A lysine near the end of the target's chain sat at the heart of this binding site, ringed by polar groups from both chains of an antibody Fv. The target was a Bacillus oxidoreductase of the short-chain dehydrogenase/reductase family, possibly just one domain of it. All structures and outcomes here were computed, with each verdict coming from a predicted interface and none from an experiment.

Target: MNKLKGKIALVTGASRGIGRSIALHLAQAGALVVVHYSKRKEEAESVVDQIKQDGGSAFAISADLSTFNGINKLYAMMVNLFKNI

Starting antibody: VH: EVQLQESGPSLVKPSQTLSLTCSVTGDSVTNIESSWIRKFPGNKLEYMGYIKSSGEIYYHPSLKSRISITRDTSKNQYYLQLNSVTTEDTATYYCASEILGVWGAGTTVTVSS VL: DIVLTQSPATLSVTPGDSVSLSCRASQSVSYNLHWYQQKSHESPRLLIKYADDLESGIPSRFSGSGSGTDFTLSINSVETEDFGMYFCQQTLSNTDTFGGGTKLEIK

Modelled complex:
């Protein structure tokens, strides 16, 4: 049911494959899912759309985790989300 | 798709309480957060406060003595009350979700005798 | 409160021009700086989140850059639909603050 209600789940590389499946299942459990991607924006947005269609909450964010700036951006976003949940 | 819409009176007399409603469609108020933001004549924006998805509330310190933010999960609505208004409270009032970056269209409130 | 200072206050351009709008924070806001467009009688429209992440559905002529205290919104080849107000918002502190805005208007 909503075992993860009120929780935030970050799923890196969530635009396809194993990450996509994890993001969908965590959202089904009630989490607000952050769908992280590097290059596949449309695929990541498709994951977000599917989660919303299933009654969950999600949004996508891009970050290049191979760079320090990309990691810092993702961290800043997660801190902001914790402020609001 | 999440949408927010403000409603309430367009005219309030000084010393009265301003009461506004934010109606939410597309998600539950228990799953998202909401902020109240106002835009003064001259286009200055002021963040008034927010209610977290958990129900925990934060008020801007300058308004803390006169502001109340609440929600009704059965009606899927947020509420703003601002007590003891003056003409300086004349503004366009918005509800918004900071996480989603979605704002309502705003409702203009004039405080005048 | 963290003060956001936008410049210029007004930017007069011809469609097709490329422009940059500045937002400076009084202290570091890391990447927690967002850009909105607002036209008369409309709700604000999120353009850029977290300094440089283009919001879904926003044309690619918009881009953002910066971190810390200095941020830029760039518009390549301004179109007639782009005229209006642009403001920045920081969300690092518990008290969000907004810039004073830049009005983009036709020359």
């Amino acid at each position: 049911m909503n075992k993860l209600k009120g929780k935030i789940a970050l799923v890196t590389g969530a635009s396809r494959g194993i990450g996509r499946s994890i993001a969908l299942h965590l959202a089904q459990a009630g989490a607000l899912v952050v769908v992280h991607y590097s290059k596949r924006k449309e695929e990541a947005e498709s994951v977000v759309d599917q989660i919303k269609q299933d009654g969950g909450s999600a949004f996508a964010i891009s970050a290049d985790l191979s760079t320090f700036n990309g990691i810092n951006k993702l961290y800043a976003m997660m801190v902001n989300l914790f402020k609001n949940i | 798709e999440v949408q927010l819409q403000e409603s309430g009176p367009s005219l309030v007399k000084p010393s009265q309480t301003l009461s506004l409603t934010c109606s939410v469609t597309g998600d539950s108020v228990t799953n998202i957060e909401s902020s109240w933001i106002r835009k003064f004549p001259g286009n200055k924006l002021e963040y008034m406060g927010y209610i977290k998805s958990s129900g925990e509330i934060y008020y801007h310190p300058s308004l803390k003595s006169r502001i109340s933010i609440t929600r009704d999960t059965s009606k899927n609505q947020y509420y703003l009350q601002l007590n003891s208004v003056t003409t300086e409270d004349t503004a366009t009032y918005y509800c918004a979700s900071e996480i989603l970056g979605v704002w309502g269209a705003g409702t203009t409130v004039t405080v005048s005798s | 409160d963290i003060v956001l200072t936008q410049s210029p206050a007004t930017l007069s351009v011809t469609p097709g021009d490329s422009v940059s709008l500045s937002c400076r924070a009084s202290q570091s806001v890391s990447y927690n700086l967002h850009w909105y467009q607002q036209k008369s009688h409309e709700s604000p429209r999120l353009l850029i989140k977290y300094a440089d992440d283009l919001e879904s559905g926003i044309p690619s002529r918009f881009s953002g850059s910066g971190s810390g205290t200095d941020f830029t919104l760039s518009i390549n080849s301004v179109e007639t639909e782009d005229f209006g107000m642009y403001f920045c918002q920081q969300t690092l502190s518990n008290t969000d603050t907004f810039g004073g805005g830049t009005k983009l208007e036709i020359k």

Residues are numbered sequentially along each chain, not by an antibody scheme. H: and L: mark the heavy and light chains, and residues without a prefix belong to the target.

In the starting design, that lysine, Lys83, formed salt bridges with H:Glu98 and L:Asp96. Nearby, H:Ile99 rested against Leu32, Phe59 and Leu81, while L:Tyr50 lay on Ile61, Met77 and Asn80. L:Asp52 and L:Asp53 paired with Lys73. Each variant was built on the current lead, initially this design, and compared with it.

H:Lys52Glu + H:Ser53Trp + L:Asn94Tyr was predicted to bind far more weakly. In CDR-H2, H:Lys52 had hydrogen-bonded to the Lys83 backbone and leaned on Asn84 and Ile85, whereas the other two positions only grazed the target. The variant could not be placed reliably, so the effects of the charge reversal and the added aromatic bulk remained unresolved.

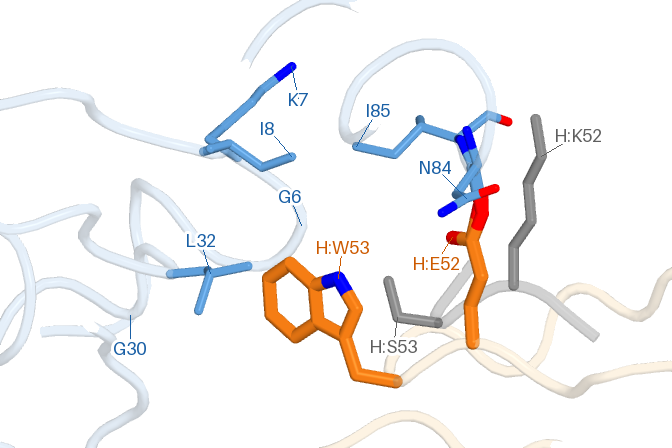
H:Lys52Glu and H:Ser53Trp near Gly6, Ile8, Asn84 and Ile85, with old side chains in gray, new ones in orange and target residues in blue. Dashes in these pictures mark polar contacts in a single prediction; the description keeps to bonds found in a majority of the models.

H:Asp27Leu + L:Asp96Phe came out behind in the prediction. The leucine gave up a hydrogen bond to Ser57. In CDR-L3, the phenylalanine lay against Lys83 but could not replace the salt bridge, and H:Glu98 lost its own bridge too. Leaving the lysine without a countercharge was a plausible cost.

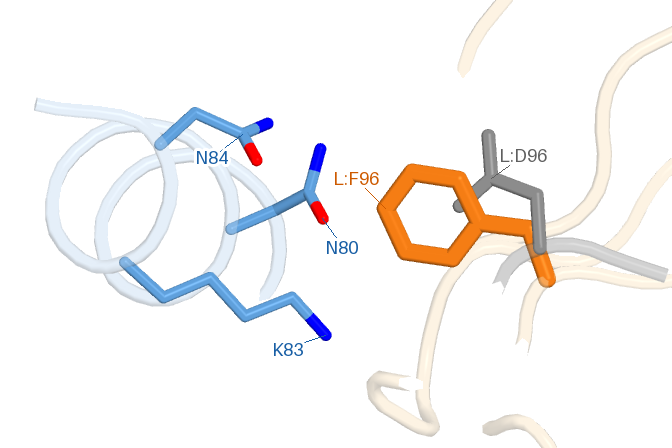
L:Asp96Phe beside Asn80, Lys83 and Asn84.

L:Tyr31Ser + L:Thr91Ser also weakened predicted binding. L:Ser91 kept the threonine's hydrogen bonds to Asn80 and Lys83, but in CDR-L1 the small L:Ser31 no longer covered Asn72 and Lys73. That lost surface seemed the likelier cause, although H:Asp27 and H:Glu98 also shed polar contacts.

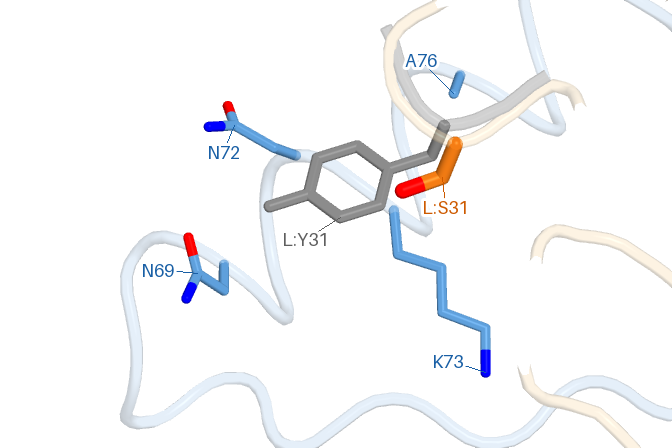
L:Tyr31Ser near Asn72, Lys73 and Ala76.

With H:Thr30Arg + L:Ser30Asp + L:Tyr50Val + L:Asp53Asn, the antibody was again expected to bind more weakly. Neither new residue at position 30 held a stable contact, and H:Thr30's hydrogen bond to Lys5 disappeared. In CDR-L2, valine reached Lys73 and Met77 but left Ile61 and Asn80. The neutral L:Asn53 still bonded to Ser62 but could not form a salt bridge with Lys73.

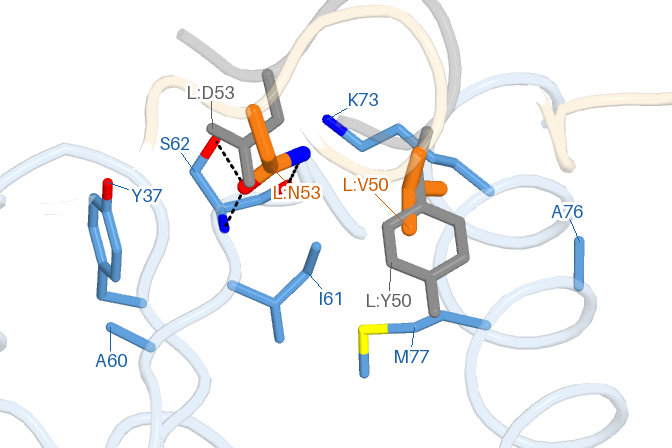
L:Asp53Asn and L:Tyr50Val among Ile61, Ser62, Lys73 and Met77.

L:Tyr50Phe + L:Asp53Asn fell behind the current lead in the prediction. Phenylalanine preserved the ring's contacts with Ile61, Met77 and Asn80 but, lacking a hydroxyl, lost the hydrogen bond to Asn80. L:Asn53 again forfeited the Lys73 salt bridge and this time bonded only to the backbone of Ser62. The hydroxyl, the charge or both probably mattered.

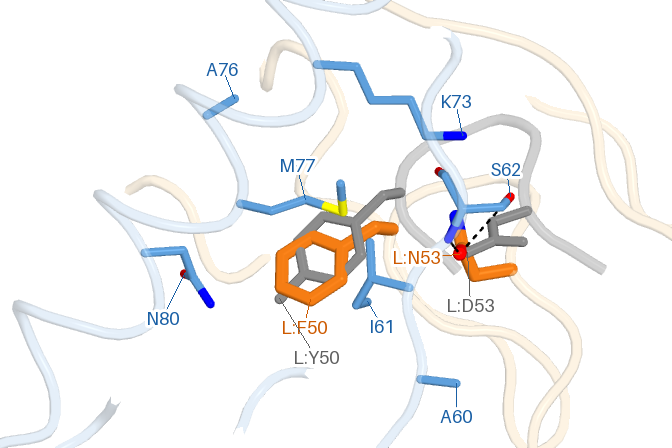
L:Tyr50Phe and L:Asp53Asn near Ile61, Ser62, Lys73 and Asn80.

H:Ile99Pro, a lone substitution in CDR-H3, was predicted to bind more weakly. Isoleucine had reached into the hydrophobic patch of Leu32, Phe59 and Leu81, whereas proline merely brushed Asn84. H:Tyr50 and H:Glu98 also lost hydrogen bonds. Proline's ring folds back onto the backbone and restricts it, so it probably both fell short of the patch and disturbed the loop.

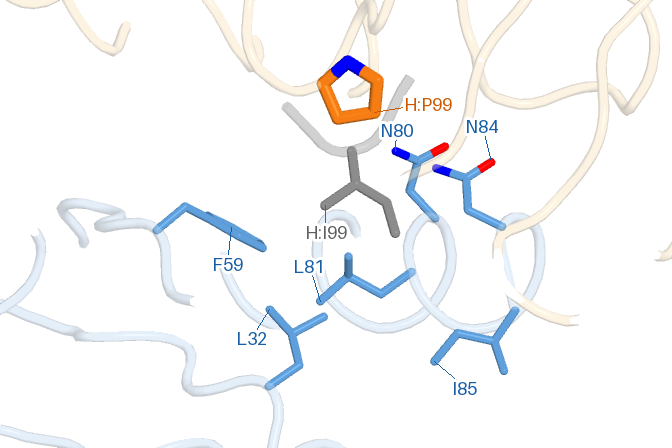
H:Ile99Pro facing Leu32, Phe59, Leu81 and Asn84.

L:Lys49Tyr + L:Glu55Leu + L:Asn94Asp came out ahead in the prediction and became the current lead. At framework position 49, a lysine that hardly met Ala60 gave way to a tyrosine hydrogen-bonded to its backbone. L:Leu55 had no lasting contact, and L:Asp94 only skimmed Lys83. The tyrosine offered the most visible explanation, though it was not tested alone. The H:Glu98 salt bridge vanished here too, so it was evidently dispensable.

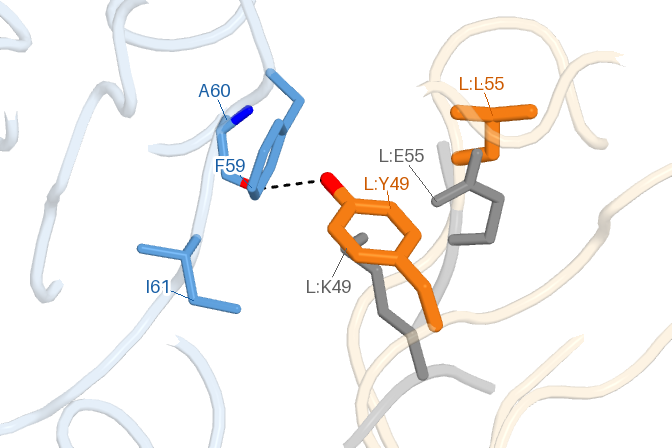
L:Lys49Tyr and L:Glu55Leu, with Phe59, Ala60 and Ile61 drawn.

L:Leu92Ser was predicted to bind more tightly and was carried forward. The contacts did not explain why: both side chains made only glancing contact with Lys83, and H:Ser54 lost a hydrogen bond to the Ile85 backbone.

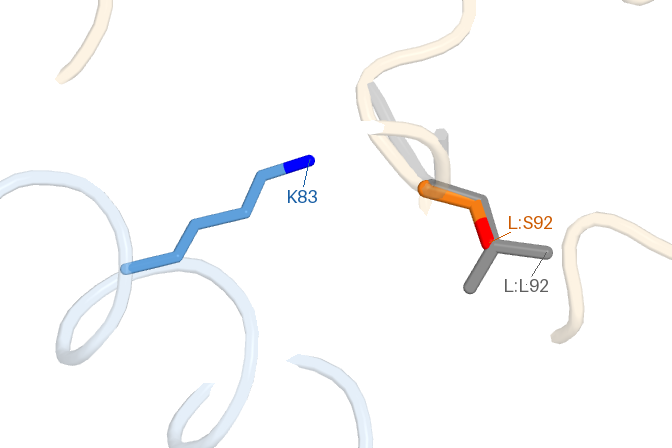
L:Leu92Ser beside Lys83.

L:Ser30Arg + L:Tyr50Pro came out far behind in the prediction, with no dependable placement on the target. L:Ser30 had been peripheral, but L:Tyr50 had spanned Phe59, Ile61, Met77 and Asn80. Proline offers neither that broad ring nor its hydroxyl, making it the stronger suspect.

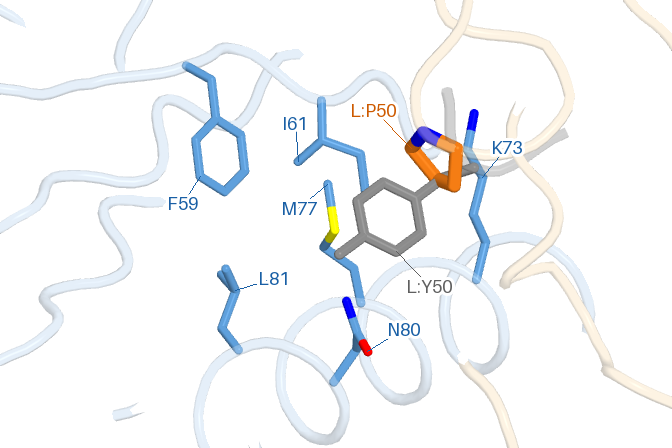
L:Tyr50Pro near Phe59, Ile61, Met77 and Asn80.

For H:Asp27Asn + L:Asn32Tyr + L:Tyr50Phe, predicted binding was much weaker. The variant removed the charge that now paired with Lys5, enlarged a residue bonded to the Ala76 backbone, and deleted the hydroxyl serving Asn80. Its binding mode was too uncertain to show which change mattered most.

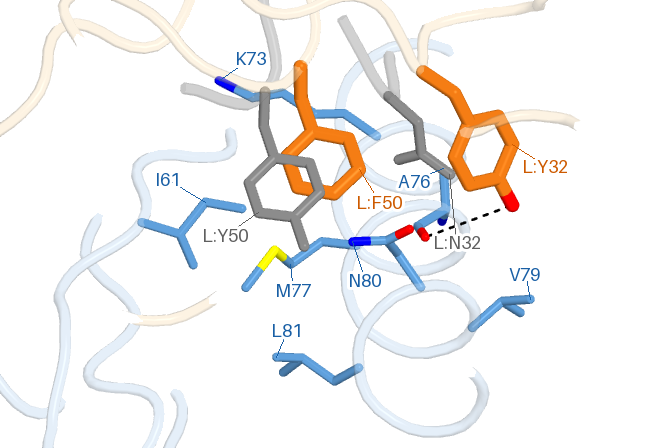
L:Tyr50Phe and L:Asn32Tyr around Ala76, Met77 and Asn80.

H:Asp27Ser + L:Asp52Tyr + L:Asp53Tyr was likewise predicted to bind far more weakly. All three aspartates had formed salt bridges, H:Asp27 with Lys5 and the light-chain pair with Lys73, and L:Asp53 had also bonded to Tyr37 and Ser62. No trustworthy complex emerged. Lost charge pairing and crowding by the new rings were both plausible causes.

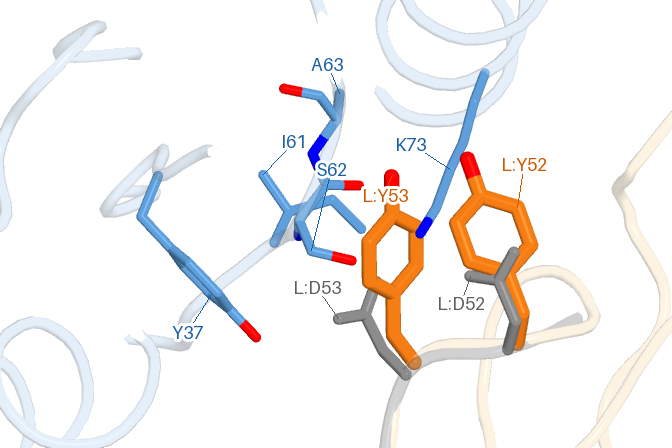
L:Asp53Tyr and L:Asp52Tyr near Tyr37, Ser62 and Lys73, with the variant laid onto the earlier design's pose.

L:Ser30Arg on its own trailed the current lead in the prediction. Arginine settled against Tyr75 and Ala76, where serine had scarcely made contact, but found no acidic partner. Meanwhile, H:Lys52 stopped leaning on Lys83 and L:Asp53 lost its bond to Tyr37. More contact at the rim apparently did not offset these losses.

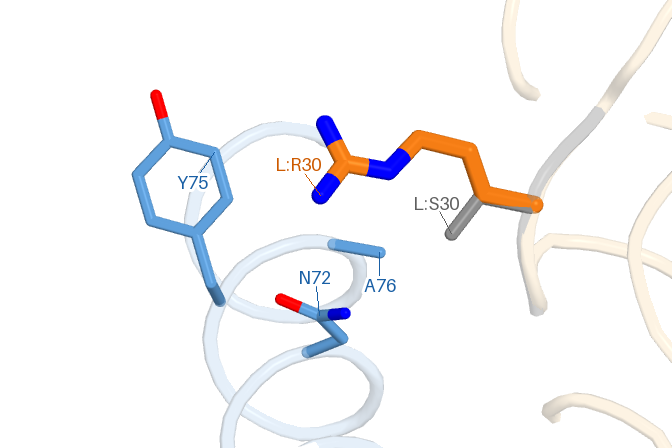
L:Ser30Arg beside Asn72, Tyr75 and Ala76.

H:Asn31Ser + H:Ser53Ile was predicted to bind more tightly and took over as the current lead. Position 31 stayed against Lys5. H:Ile53, replacing a largely idle serine, nestled against Gly6 and Ile8 and formed a backbone-to-backbone hydrogen bond with Asn84, while H:Ser54 regained its bond to Ile85. The branched nonpolar side chain may have seated CDR-H2 against the target's chain end.

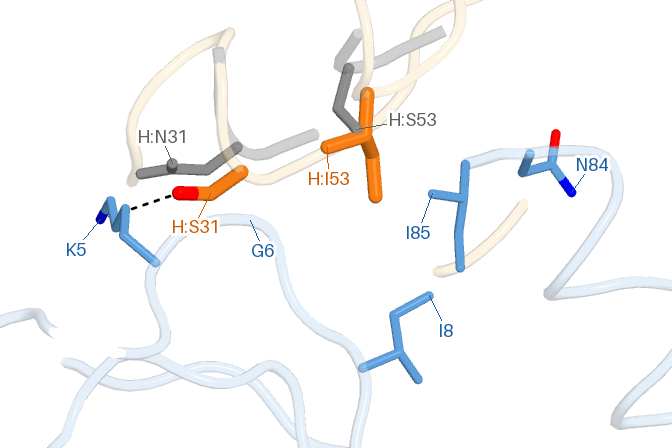
H:Ser53Ile and H:Asn31Ser near Lys5, Gly6, Ile8 and Asn84.

H:Lys52Ser + H:Ile53Leu + L:Thr91Asp finished far behind in the prediction. Leucine reproduced the isoleucine's contacts, and L:Asp91 kept the threonine's hydrogen bonds. H:Ser52, however, touched only Asn84, abandoning Lys83 and Ile85. Losing the lysine's reach was the clearest change, though an acid pressed against Asn80 could also have been costly.

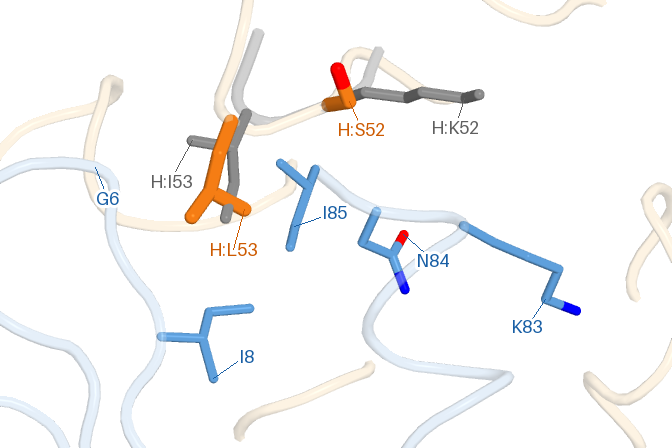
H:Ile53Leu and H:Lys52Ser near Ile8, Lys83, Asn84 and Ile85.

H:Thr30Ser + H:Ile99Met + H:Leu100Arg + L:Asp96Glu moved ahead in the prediction, and all four substitutions were kept. In CDR-H3, the flexible methionine exchanged Phe59 and Leu81 for Ile8 while retaining Leu32 and Asn84. H:Arg100 lay along Ser57 and hydrogen-bonded to it, which leucine could not do. L:Glu96 preserved the Lys83 salt bridge, and H:Ser30 stayed clear of the target. Together they outweighed the loss of H:Lys52's bond to the Lys83 backbone.

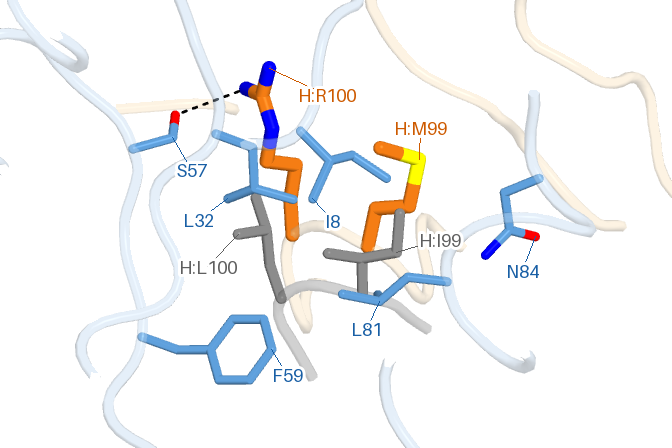
H:Ile99Met and H:Leu100Arg near Ile8, Leu32, Ser57 and Phe59.

H:Tyr50Arg + H:Lys52Tyr + L:Asn32Thr + L:Tyr50Glu made predicted binding far weaker. H:Arg50 traded a hydrogen bond to the Lys83 backbone for a positive charge close to that lysine, a likely repulsion. H:Tyr52 let go of Ile85, and L:Thr32 of Ala76. L:Glu50 lost Phe59 and Asn80 and set a charge against the nonpolar Ile61 and Met77.

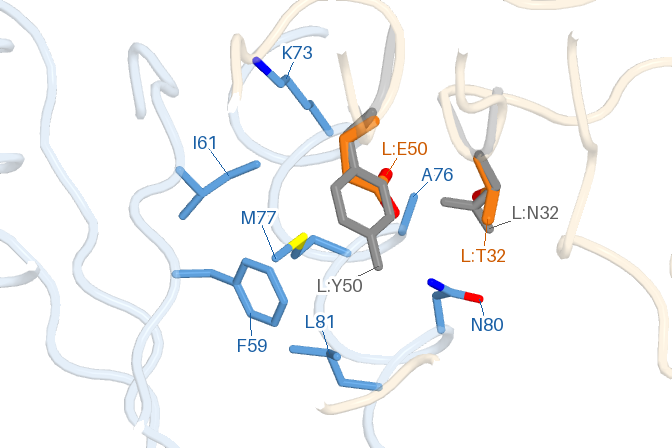
L:Tyr50Glu and L:Asn32Thr among Ile61, Ala76, Met77 and Asn80.

L:Tyr31Leu + L:Tyr49Lys + L:Tyr50Ile landed far behind in the prediction. L:Leu31 still covered Asn72 and Lys73, but the restored L:Lys49 lost Phe59 and the bond to Ala60. L:Ile50 touched just Ala76 and Met77. Hydrophobicity alone seemed a poor substitute for the adjacent tyrosines, which combined broad rings with hydrogen bonding.

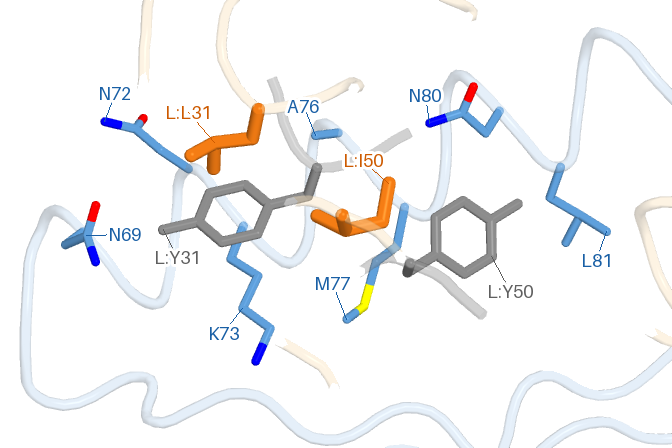
L:Tyr50Ile and L:Tyr31Leu near Asn72, Lys73, Ala76 and Met77.

H:Asp27Glu + H:Arg100Leu + L:Asp52Asn was predicted to bind more weakly. Glutamate maintained the Lys5 salt bridge, but the return to H:Leu100 gave up the hydrogen bond to Ser57. L:Asn52 reduced a salt bridge with Lys73 to a neutral hydrogen bond. Either loss could have accounted for the decline.

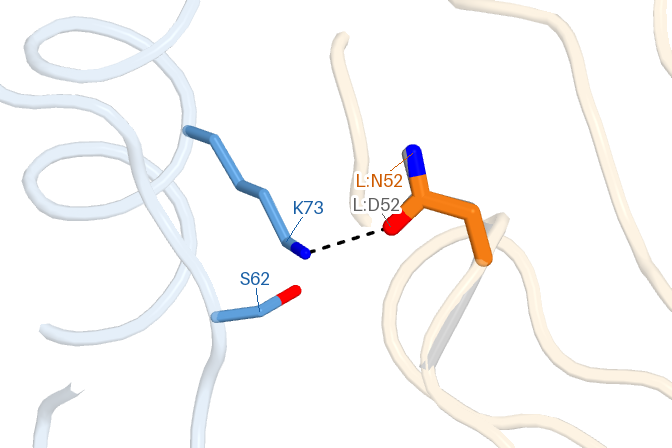
L:Asp52Asn beside Ser62 and Lys73.

The best design overall therefore carried H:Thr30Ser + H:Asn31Ser + H:Ser53Ile + H:Ile99Met + H:Leu100Arg in the heavy chain and L:Lys49Tyr + L:Glu55Leu + L:Leu92Ser + L:Asn94Asp + L:Asp96Glu in the light chain. It came out far ahead of the starting antibody in the prediction, with a confidently modelled interface.

Final antibody: VH: EVQLQESGPSLVKPSQTLSLTCSVTGDSVSSIESSWIRKFPGNKLEYMGYIKISGEIYYHPSLKSRISITRDTSKNQYYLQLNSVTTEDTATYYCASEMRGVWGAGTTVTVSS VL: DIVLTQSPATLSVTPGDSVSLSCRASQSVSYNLHWYQQKSHESPRLLIYYADDLLSGIPSRFSGSGSGTDFTLSINSVETEDFGMYFCQQTSSDTETFGGGTKLEIK

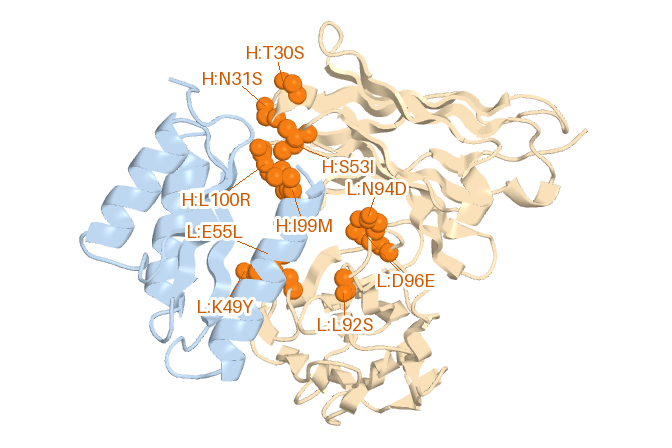
The whole final complex, with the target in pale blue, the antibody in pale orange and side chains that differ from the start as orange spheres.

For this target, the predictions favored acids facing its lysines: aspartate or glutamate at L:96 for Lys83, aspartates at L:52 and L:53 for Lys73, and an acid at H:27 for Lys5. They favored tyrosines at L:49 and L:50, covering the surface from Phe59 to Ile61 and bonding to Ala60 and Asn80. Every variant that replaced L:Tyr50 fell behind, although each carried other substitutions too.

On the heavy chain, the leading designs had isoleucine or methionine at H:99 to reach Leu32, isoleucine at H:53 near Gly6 and Ile85, a long lysine at H:52, and arginine at H:100 for Ser57. They also kept H:Tyr50, L:Tyr31 and L:Asn32 against the helix running from Asn72 to Lys83, and preferred serine to leucine at L:92 for reasons that remained unclear.

Proline at H:99 and arginine at L:30 were each disfavored on their own. Grouped substitutions gave less direct evidence, but argued against neutralizing the acids paired with Lys5, Lys73 and Lys83, putting a positive charge at H:50, or giving up the ring and hydroxyl at L:50.